A phenylalanine, carried on a helix beside a group of largely hydrophobic strands, marked one edge of the site addressed on a GCN5-like N-acetyltransferase from Pseudomonas. The binder was a 90-residue minibinder that met this surface with its first and third helices. All structures and binding changes described here were computational predictions, not experimental observations.

Target sequence: MNTVTSDSISDDLYAPELRFIHWIEELSDGTHLLIRPIQEDDRQRAFEFITRLSPQTQHFRFLSPNNDHAPLALDQIMDTDYQQRMTYVALIMEDNNQLTEIGLSRYAATEGDSCCECAVVVAEKWQDRGLGKLLMQHLMNAARLNGFYRMFSIDAVKNARMFNLARSLGFECHPDPLERGQVVYKVGL

Starting binder sequence: MSVEEIYAELIKWQFQHYIQFSEALKGKSKEEMEEIFEKYVEEVYEIFKEVMKNNPKLNEKELEFNKNLLLLRLKRALERAIKKKEEEEQ

Computed backbone of the complex, before any changes:
């Protein structure tokens, strides 16, 4: 009998914490991109990112109809425990060595077994470059590692970019029976 | 500084270091690229040693993982640049 003994098997395999993992990516135009979980020092960058979005985007993605909810939407983005609620930011390095946020993705656990709601937003200048898919892929992987089996998002029927993105990621699209003009995207993780 | 703030600054430095390395390889011979690589790797070791020394509350395994990830990224960037140079010359 020839066995490489199991008493040498170690539980020392290191699994890095998600809050400290980051990715460096390159867009097709050569732009370098940093993706990582949001940190407290991103608060001002996230605020500036949100305020550069169109009012319609701010209203639909982060807030009910009240424009006074921008600080509340920021508090939601910043409310990240890296397990039940996760926000990834996509950052570029400006010529002055300052970081600028150009996109984010977020999930938050909902009621029900192993289910989370997600959202993704990319600055208009940076759309149609694969950034939304990249941000969602990292988010979906984090959700899987944290034990989620289902993910959903609610968006406007007219948001063709979200429809195309969701389809490319394998989401199913269903009309929202409670709100005219909205759809629910659902996926198994 | 909190652990999270230290890592945020370290990750920013890693991102900047990688960008600078990638730019420094442009227009270089294979031999020059390898010399630049050695210089940038030395800086990685120096910075991560200093961060560990000055921040004993950091998890050593986590910091080592981050260091090794950057070293791998620099190595792969070098390999791509050399391969692209060889293809252009043939």

Each design was made from, and compared with, the best binder up to that point, termed the reference. Substituted residues belonged to the binder, and the partners they contacted belonged to the target.

Design 1 combined F15Q, I19V and R73E. In helix 1, Phe15 had rested against target Ile24, His32, Leu33, Leu34, Ile92, Met93 and Leu99, and Ile19 against His32 and Met93. In helix 3, Arg73 had hydrogen-bonded to His22, including its backbone, and touched Ile24. Predicted affinity was greatly reduced, and the reference was kept. No bound arrangement could be modelled reliably. A polar amide on the hydrophobic strands, a shorter neighbour and a charge reversal were all plausible liabilities, but their effects could not be separated.

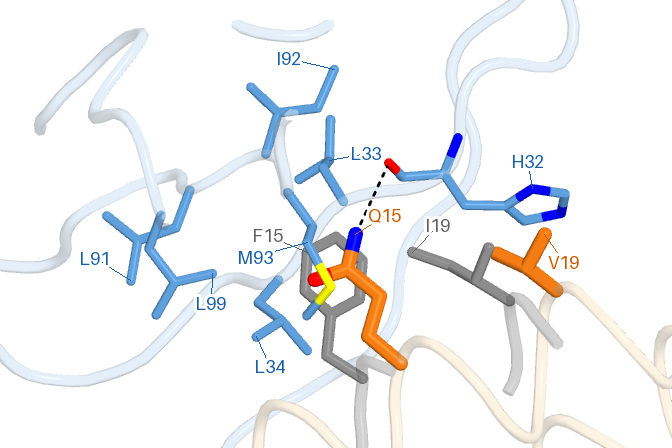
F15Q and I19V near target His32, Leu34, Ile92 and Met93, with old side chains in gray, new ones in orange and target residues in blue. Here and below, any dashes link polar atoms that lie close in one sampled model; some don't hold up in repeat predictions, and the text doesn't count them.

Design 2 carried E9K, F15Y and K61F. Glu9 had lain near the like-charged target Asp41, Phe15 on the hydrophobic strands, and Lys61 of helix 3 against Tyr14. The variant was predicted to bind far less strongly than the reference and was discarded. Its placement on the target was again uncertain. The added hydroxyl at position 15 may have lacked room or a polar partner, although either accompanying substitution could have contributed.

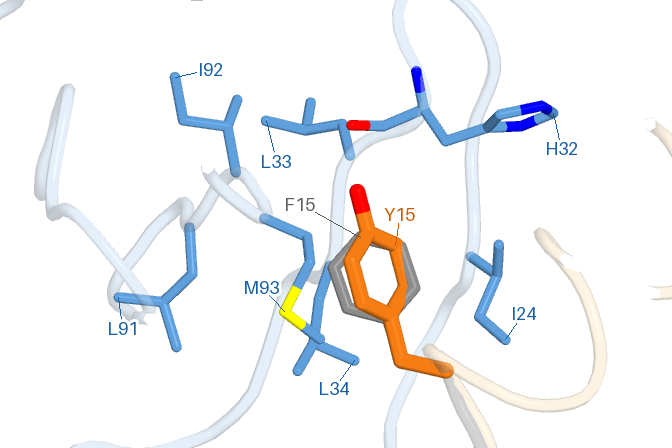
F15Y, with the variant overlaid on the reference pose, near target Ile24, His32, Leu34 and Ile92.

Design 3 introduced K49E in helix 2, where Lys49 had no persistent contact with the target. The computed verdict was essentially unchanged binding, and the substitution was not retained. Glu49 likewise made no lasting contact, so the charge reversal was probably too remote to matter.

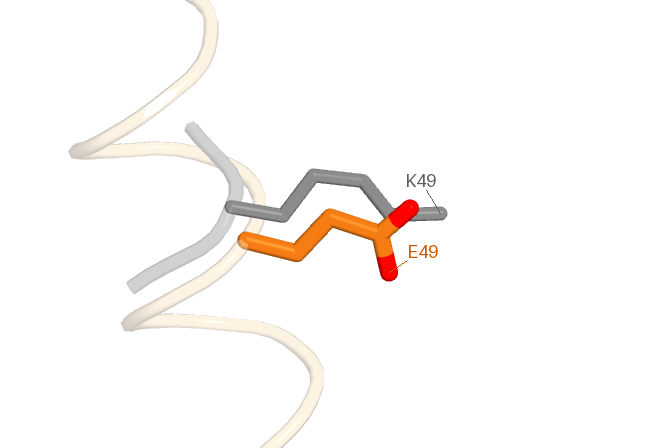
K49E, with no target residue near enough to be drawn.

Design 4 combined F15G, K61R and E62D. Besides the contacts of Phe15 with the strands and Lys61 with Tyr14, these affected Glu62, which had hydrogen-bonded to target Tyr14 and the Glu17 backbone and lain against Tyr14, Pro16 and Phe20. With these installed, the binder proved roughly equivalent in the model, and the reference stood. The binding pose, however, was different. Gly15 grazed target Pro177 and Leu178, Arg61 formed a salt bridge with Asp113 and touched Tyr149, and Asp62 paired with Arg150. The result therefore described another interface and did not show that the original site could do without the phenyl ring.

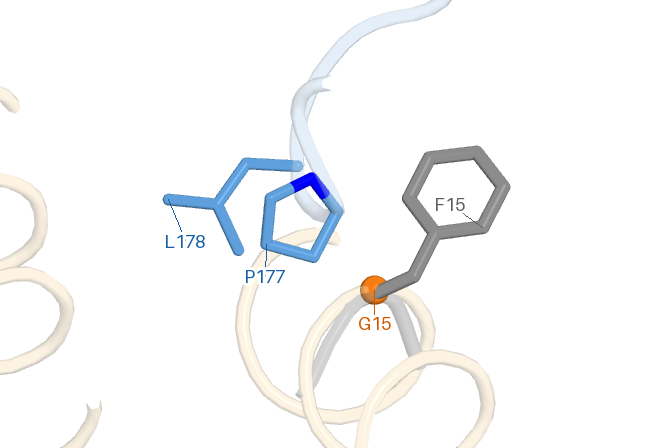
F15G near target Pro177 and Leu178, with the earlier binder overlaid on the new pose.

Design 5 tested Y18A in helix 1, where Tyr18 had covered target Ile24 and His32. Predicted affinity was about the same, and the tyrosine was kept. Ala18 still touched Ile24 but no longer His32, while binder Gln14 gained a hydrogen bond to His22. A small, helix-favoring nonpolar residue apparently sufficed, perhaps helped by that new bond.

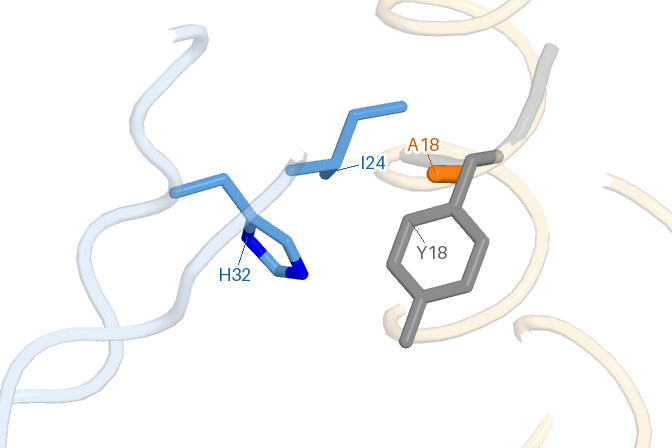
Y18A beside target Ile24 and His32.

Design 6 introduced I11P in helix 1, where Ile11 had contacted target His22, Leu34 and Arg36. The variant was expected to bind much more weakly than the reference and was dropped. Pro11 reached only His22. Binder Val3 lost Phe20 and Glu62 lost its bond to the Glu17 backbone, although Phe65 gained contact with Ile21. Proline lacks the amide hydrogen needed within a helix, so it probably distorted helix 1 as well as removing hydrophobic contact.

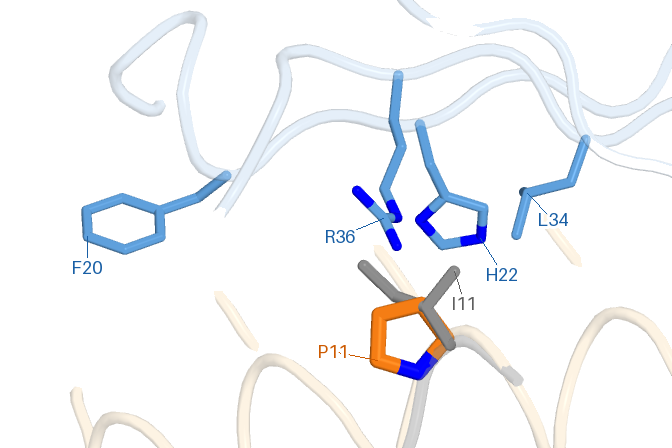
I11P among target Phe20, His22, Leu34 and Arg36.

Design 7 comprised A8H, K12M and E62L. Ala8 had touched target Gln39, Lys12 had contacted Leu99 and hydrogen-bonded to the Asn97 backbone, and Glu62 had engaged the stretch from Tyr14 to Phe20. The computed verdict was reduced binding, and none was retained. His8 hydrogen-bonded to Asp41, Met12 lay against Leu34, Arg36 and Leu99, and binder Arg80 gained a salt bridge to Glu26. However, the Asn97 backbone bond disappeared, Leu62 touched only Phe20, and binder Lys61 and Phe65 lost Tyr14 and Pro16, respectively. The losses may have outweighed the gains, but no single substitution could be blamed.

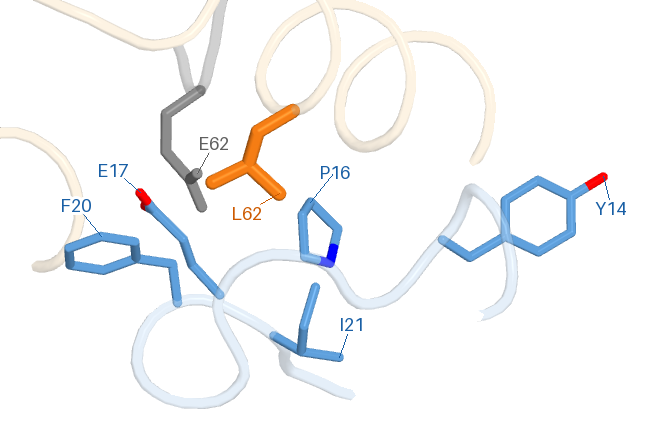
E62L near target Tyr14, Pro16, Glu17 and Phe20.

Design 8 combined E4K, Y7E and E62D. Early in helix 1, Glu4 had formed a salt bridge with target Arg19 and Tyr7 had rested on Phe20, while Glu62 had bonded to Tyr14 and Glu17. With these installed, the modelled binder was about equivalent and did not replace the reference. Lys4 only brushed Arg19 and Gln39, but Glu7 took over the salt bridge and still touched Phe20. Asp62 kept hydrogen bonding to Tyr14. Binder Ile11 and Asn66 gained Phe20 as Val3 lost it, suggesting that the contacts had been redistributed with little net effect.

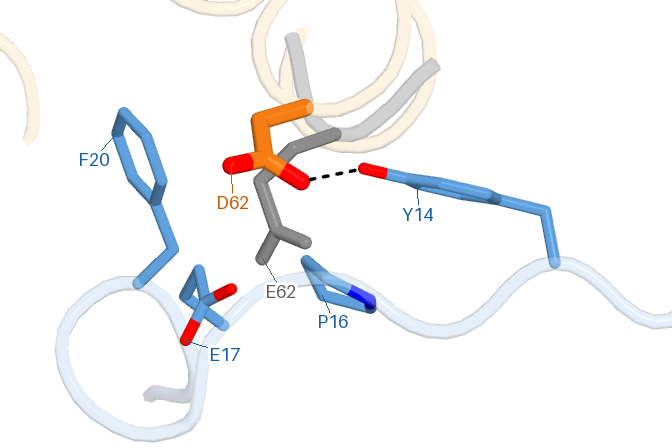
E62D near target Tyr14, Pro16, Glu17 and Phe20.

Design 9 carried A8Y, K12F and F15E, all in helix 1. Ala8 had faced target Gln39, Lys12 had met Asn97 and Leu99, and Phe15 had covered the strands. Predicted affinity fell sharply, and the reference was unchanged. The model found no dependable complex. Burying a carboxylate among hydrophobic residues would be costly, though the new aromatic rings might also have obstructed binding.

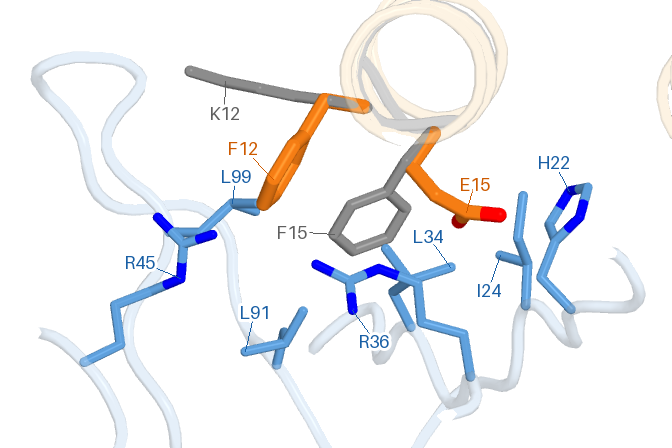
F15E and K12F, with the variant overlaid on the reference pose, near target Ile24, Leu34, Arg36 and Leu99.

Design 10 introduced E62W alone, replacing the glutamate that had bonded to target Tyr14 and the Glu17 backbone and touched Pro16 and Phe20. The variant was predicted to bind more strongly and became the reference. Trp62 made only glancing contact with Tyr14, and binder Val3 lost Phe20. The contacts did not explain the gain, but the hydrogen bonds of Glu62 appeared dispensable.

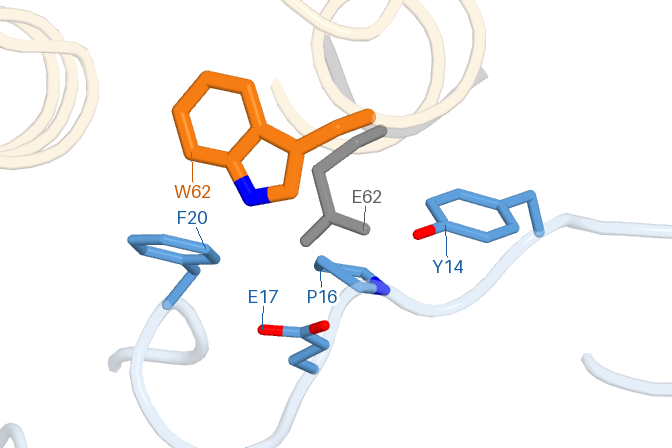
E62W near target Tyr14, Pro16, Glu17 and Phe20.

Design 11 added K12R, K61R and F65L. Lys12 had contacted target Leu99 and the Asn97 backbone, whereas Lys61 and Phe65 now only grazed Tyr14. The computed verdict was little change in binding, and these were not carried forward. Arg12 preserved the contacts of lysine and added Met93, Arg61 remained marginal, and Leu65 had no stable partner. Elsewhere, binder Ile11 gained Phe20 and Trp62 bonded to its backbone, while Gln16 lost its bond to Asn97. Conservative exchanges and offsetting contacts plausibly accounted for the result.

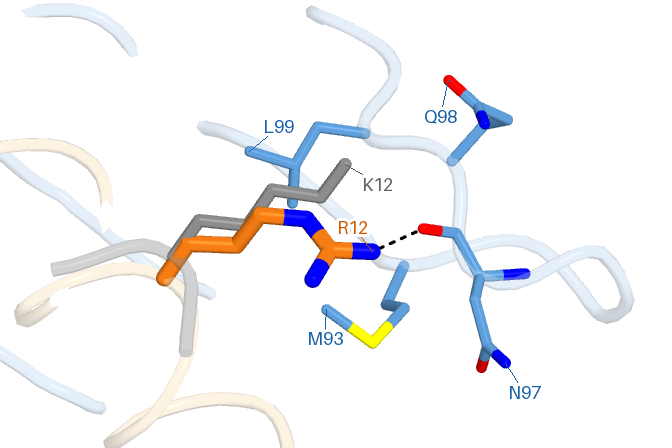
K12R beside target Met93, Asn97, Gln98 and Leu99.

Design 12 tested A8K, where Ala8 had lightly touched target Gln39 and Asp41. With lysine installed, the binder proved markedly inferior in the prediction and was set aside. Lys8 nevertheless contacted both residues and formed a salt bridge with Asp41, and binder Glu9 no longer lay close to that acid. These favorable-looking contacts did not account for the loss. Position 8 may have preferred a small residue, since the histidine and tyrosine designs also fared poorly, albeit with other substitutions present.

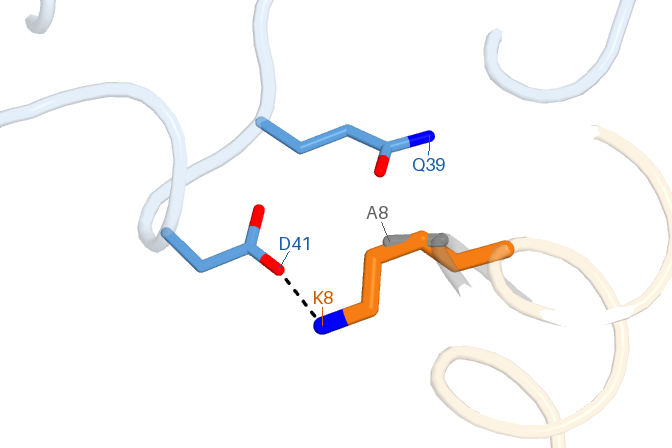
A8K beside target Gln39 and Asp41.

Design 13 introduced Y18N, replacing the ring that lay on target Ile24 and His32. Predicted affinity was greatly reduced, and Tyr18 was retained. Asn18 touched only Ile24, while binder Ser22 gained a hydrogen bond to His32. Because alanine had been tolerated in the earlier reference, loss of the ring was an insufficient explanation. Asparagine, being polar and a poor helix former, probably suited both the helix and the Ile24 surface less well.

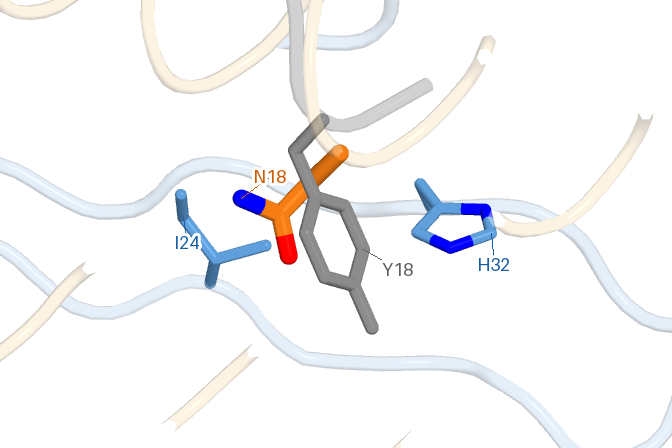
Y18N beside target Ile24 and His32.

Design 14 tested I11L, where Ile11 had contacted target His22 and Leu34 in the current reference. The variant was expected to bind about as strongly and was not adopted. Leu11 kept both contacts and also reached Arg36. Unlike proline, leucine presumably preserved both the helix and the hydrophobic bulk.

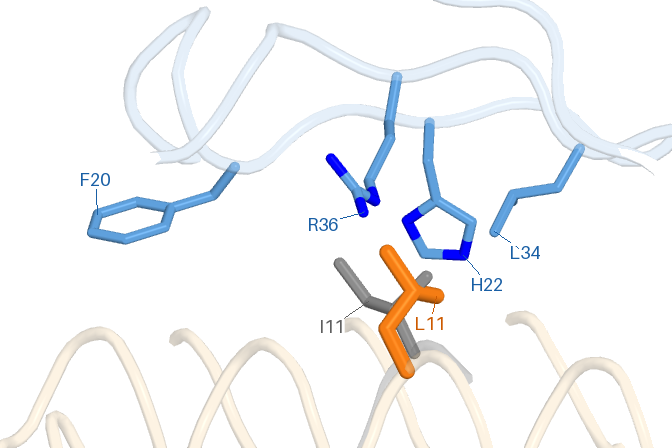
I11L among target Phe20, His22, Leu34 and Arg36.

Design 15 combined K61R, W62F and R73Y in helix 3. Lys61 and Trp62 had only skimmed target Tyr14, and Arg73 had bonded to His22 and touched Ile24. The computed verdict was improved binding, and all three were carried into a new reference. Arg61 had no persistent contact, but Phe62 settled against Glu17, Phe20 and Ile21. Tyr73 lay on Trp23 and Ile24 and hydrogen-bonded to the Ile24 backbone. In addition, binder Val3 and Ile11 gained Phe20, and Gln14 bonded to His22. Closer aromatic packing was a likely cause, although no design isolated either ring.

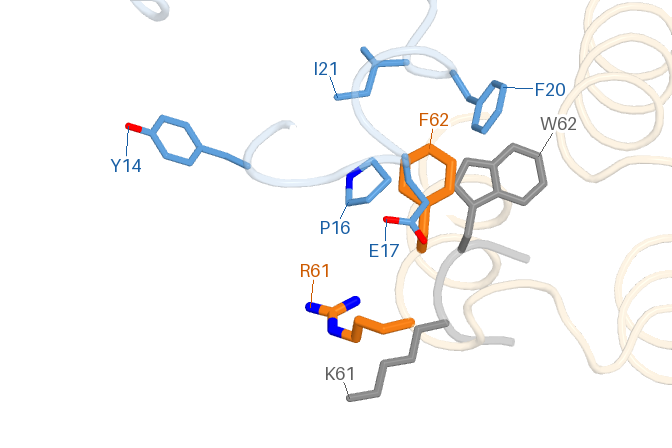
W62F and K61R near target Tyr14, Glu17, Phe20 and Ile21.

Design 16 introduced R80F in helix 3, where Arg80 had formed a salt bridge with target Glu26. With it installed, the modelled binder was roughly equivalent, so arginine was kept. Phe80 found no lasting partner, suggesting that this peripheral ion pair contributed little.

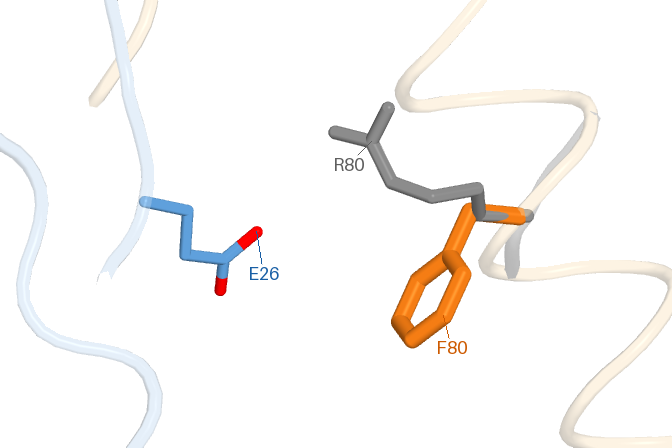
R80F beside target Glu26.

Design 15 was the best overall. It differed from the start by K61R, E62F and R73Y, had a confidently modelled interface, and was predicted to bind far better than the starting binder.

Final binder sequence: MSVEEIYAELIKWQFQHYIQFSEALKGKSKEEMEEIFEKYVEEVYEIFKEVMKNNPKLNERFLEFNKNLLLLYLKRALERAIKKKEEEEQ

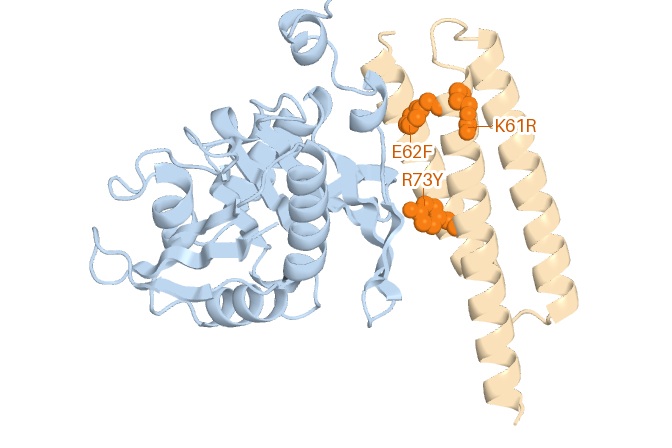
The final complex, with the target in pale blue, the binder in pale orange and side chains differing from the start as orange spheres.

Overall, the predictions favored an intact first helix presenting a hydrophobic face to the target strands. Binder Phe15 lay at its centre, and every design replacing it, always alongside other substitutions, either lacked a reliable pose or bound differently. Position 11 accepted isoleucine or leucine against target His22 and Leu34, and position 18 accepted tyrosine or alanine against Ile24, with Ile19 alongside on His32 and Met93. Lysine or arginine at position 12 reached the target Asn97 backbone. On helix 3, the predictions favored an aromatic residue at position 62, best seen as phenylalanine against target Phe20 and Ile21 together with Tyr73 on Trp23 and Ile24. Positions 49 and 80 appeared to matter little. The choices to avoid were proline at 11, asparagine at 18, lysine and possibly other large residues at 8, and probably polar or charged groups at 15. A new salt bridge alone was no assurance of better predicted binding.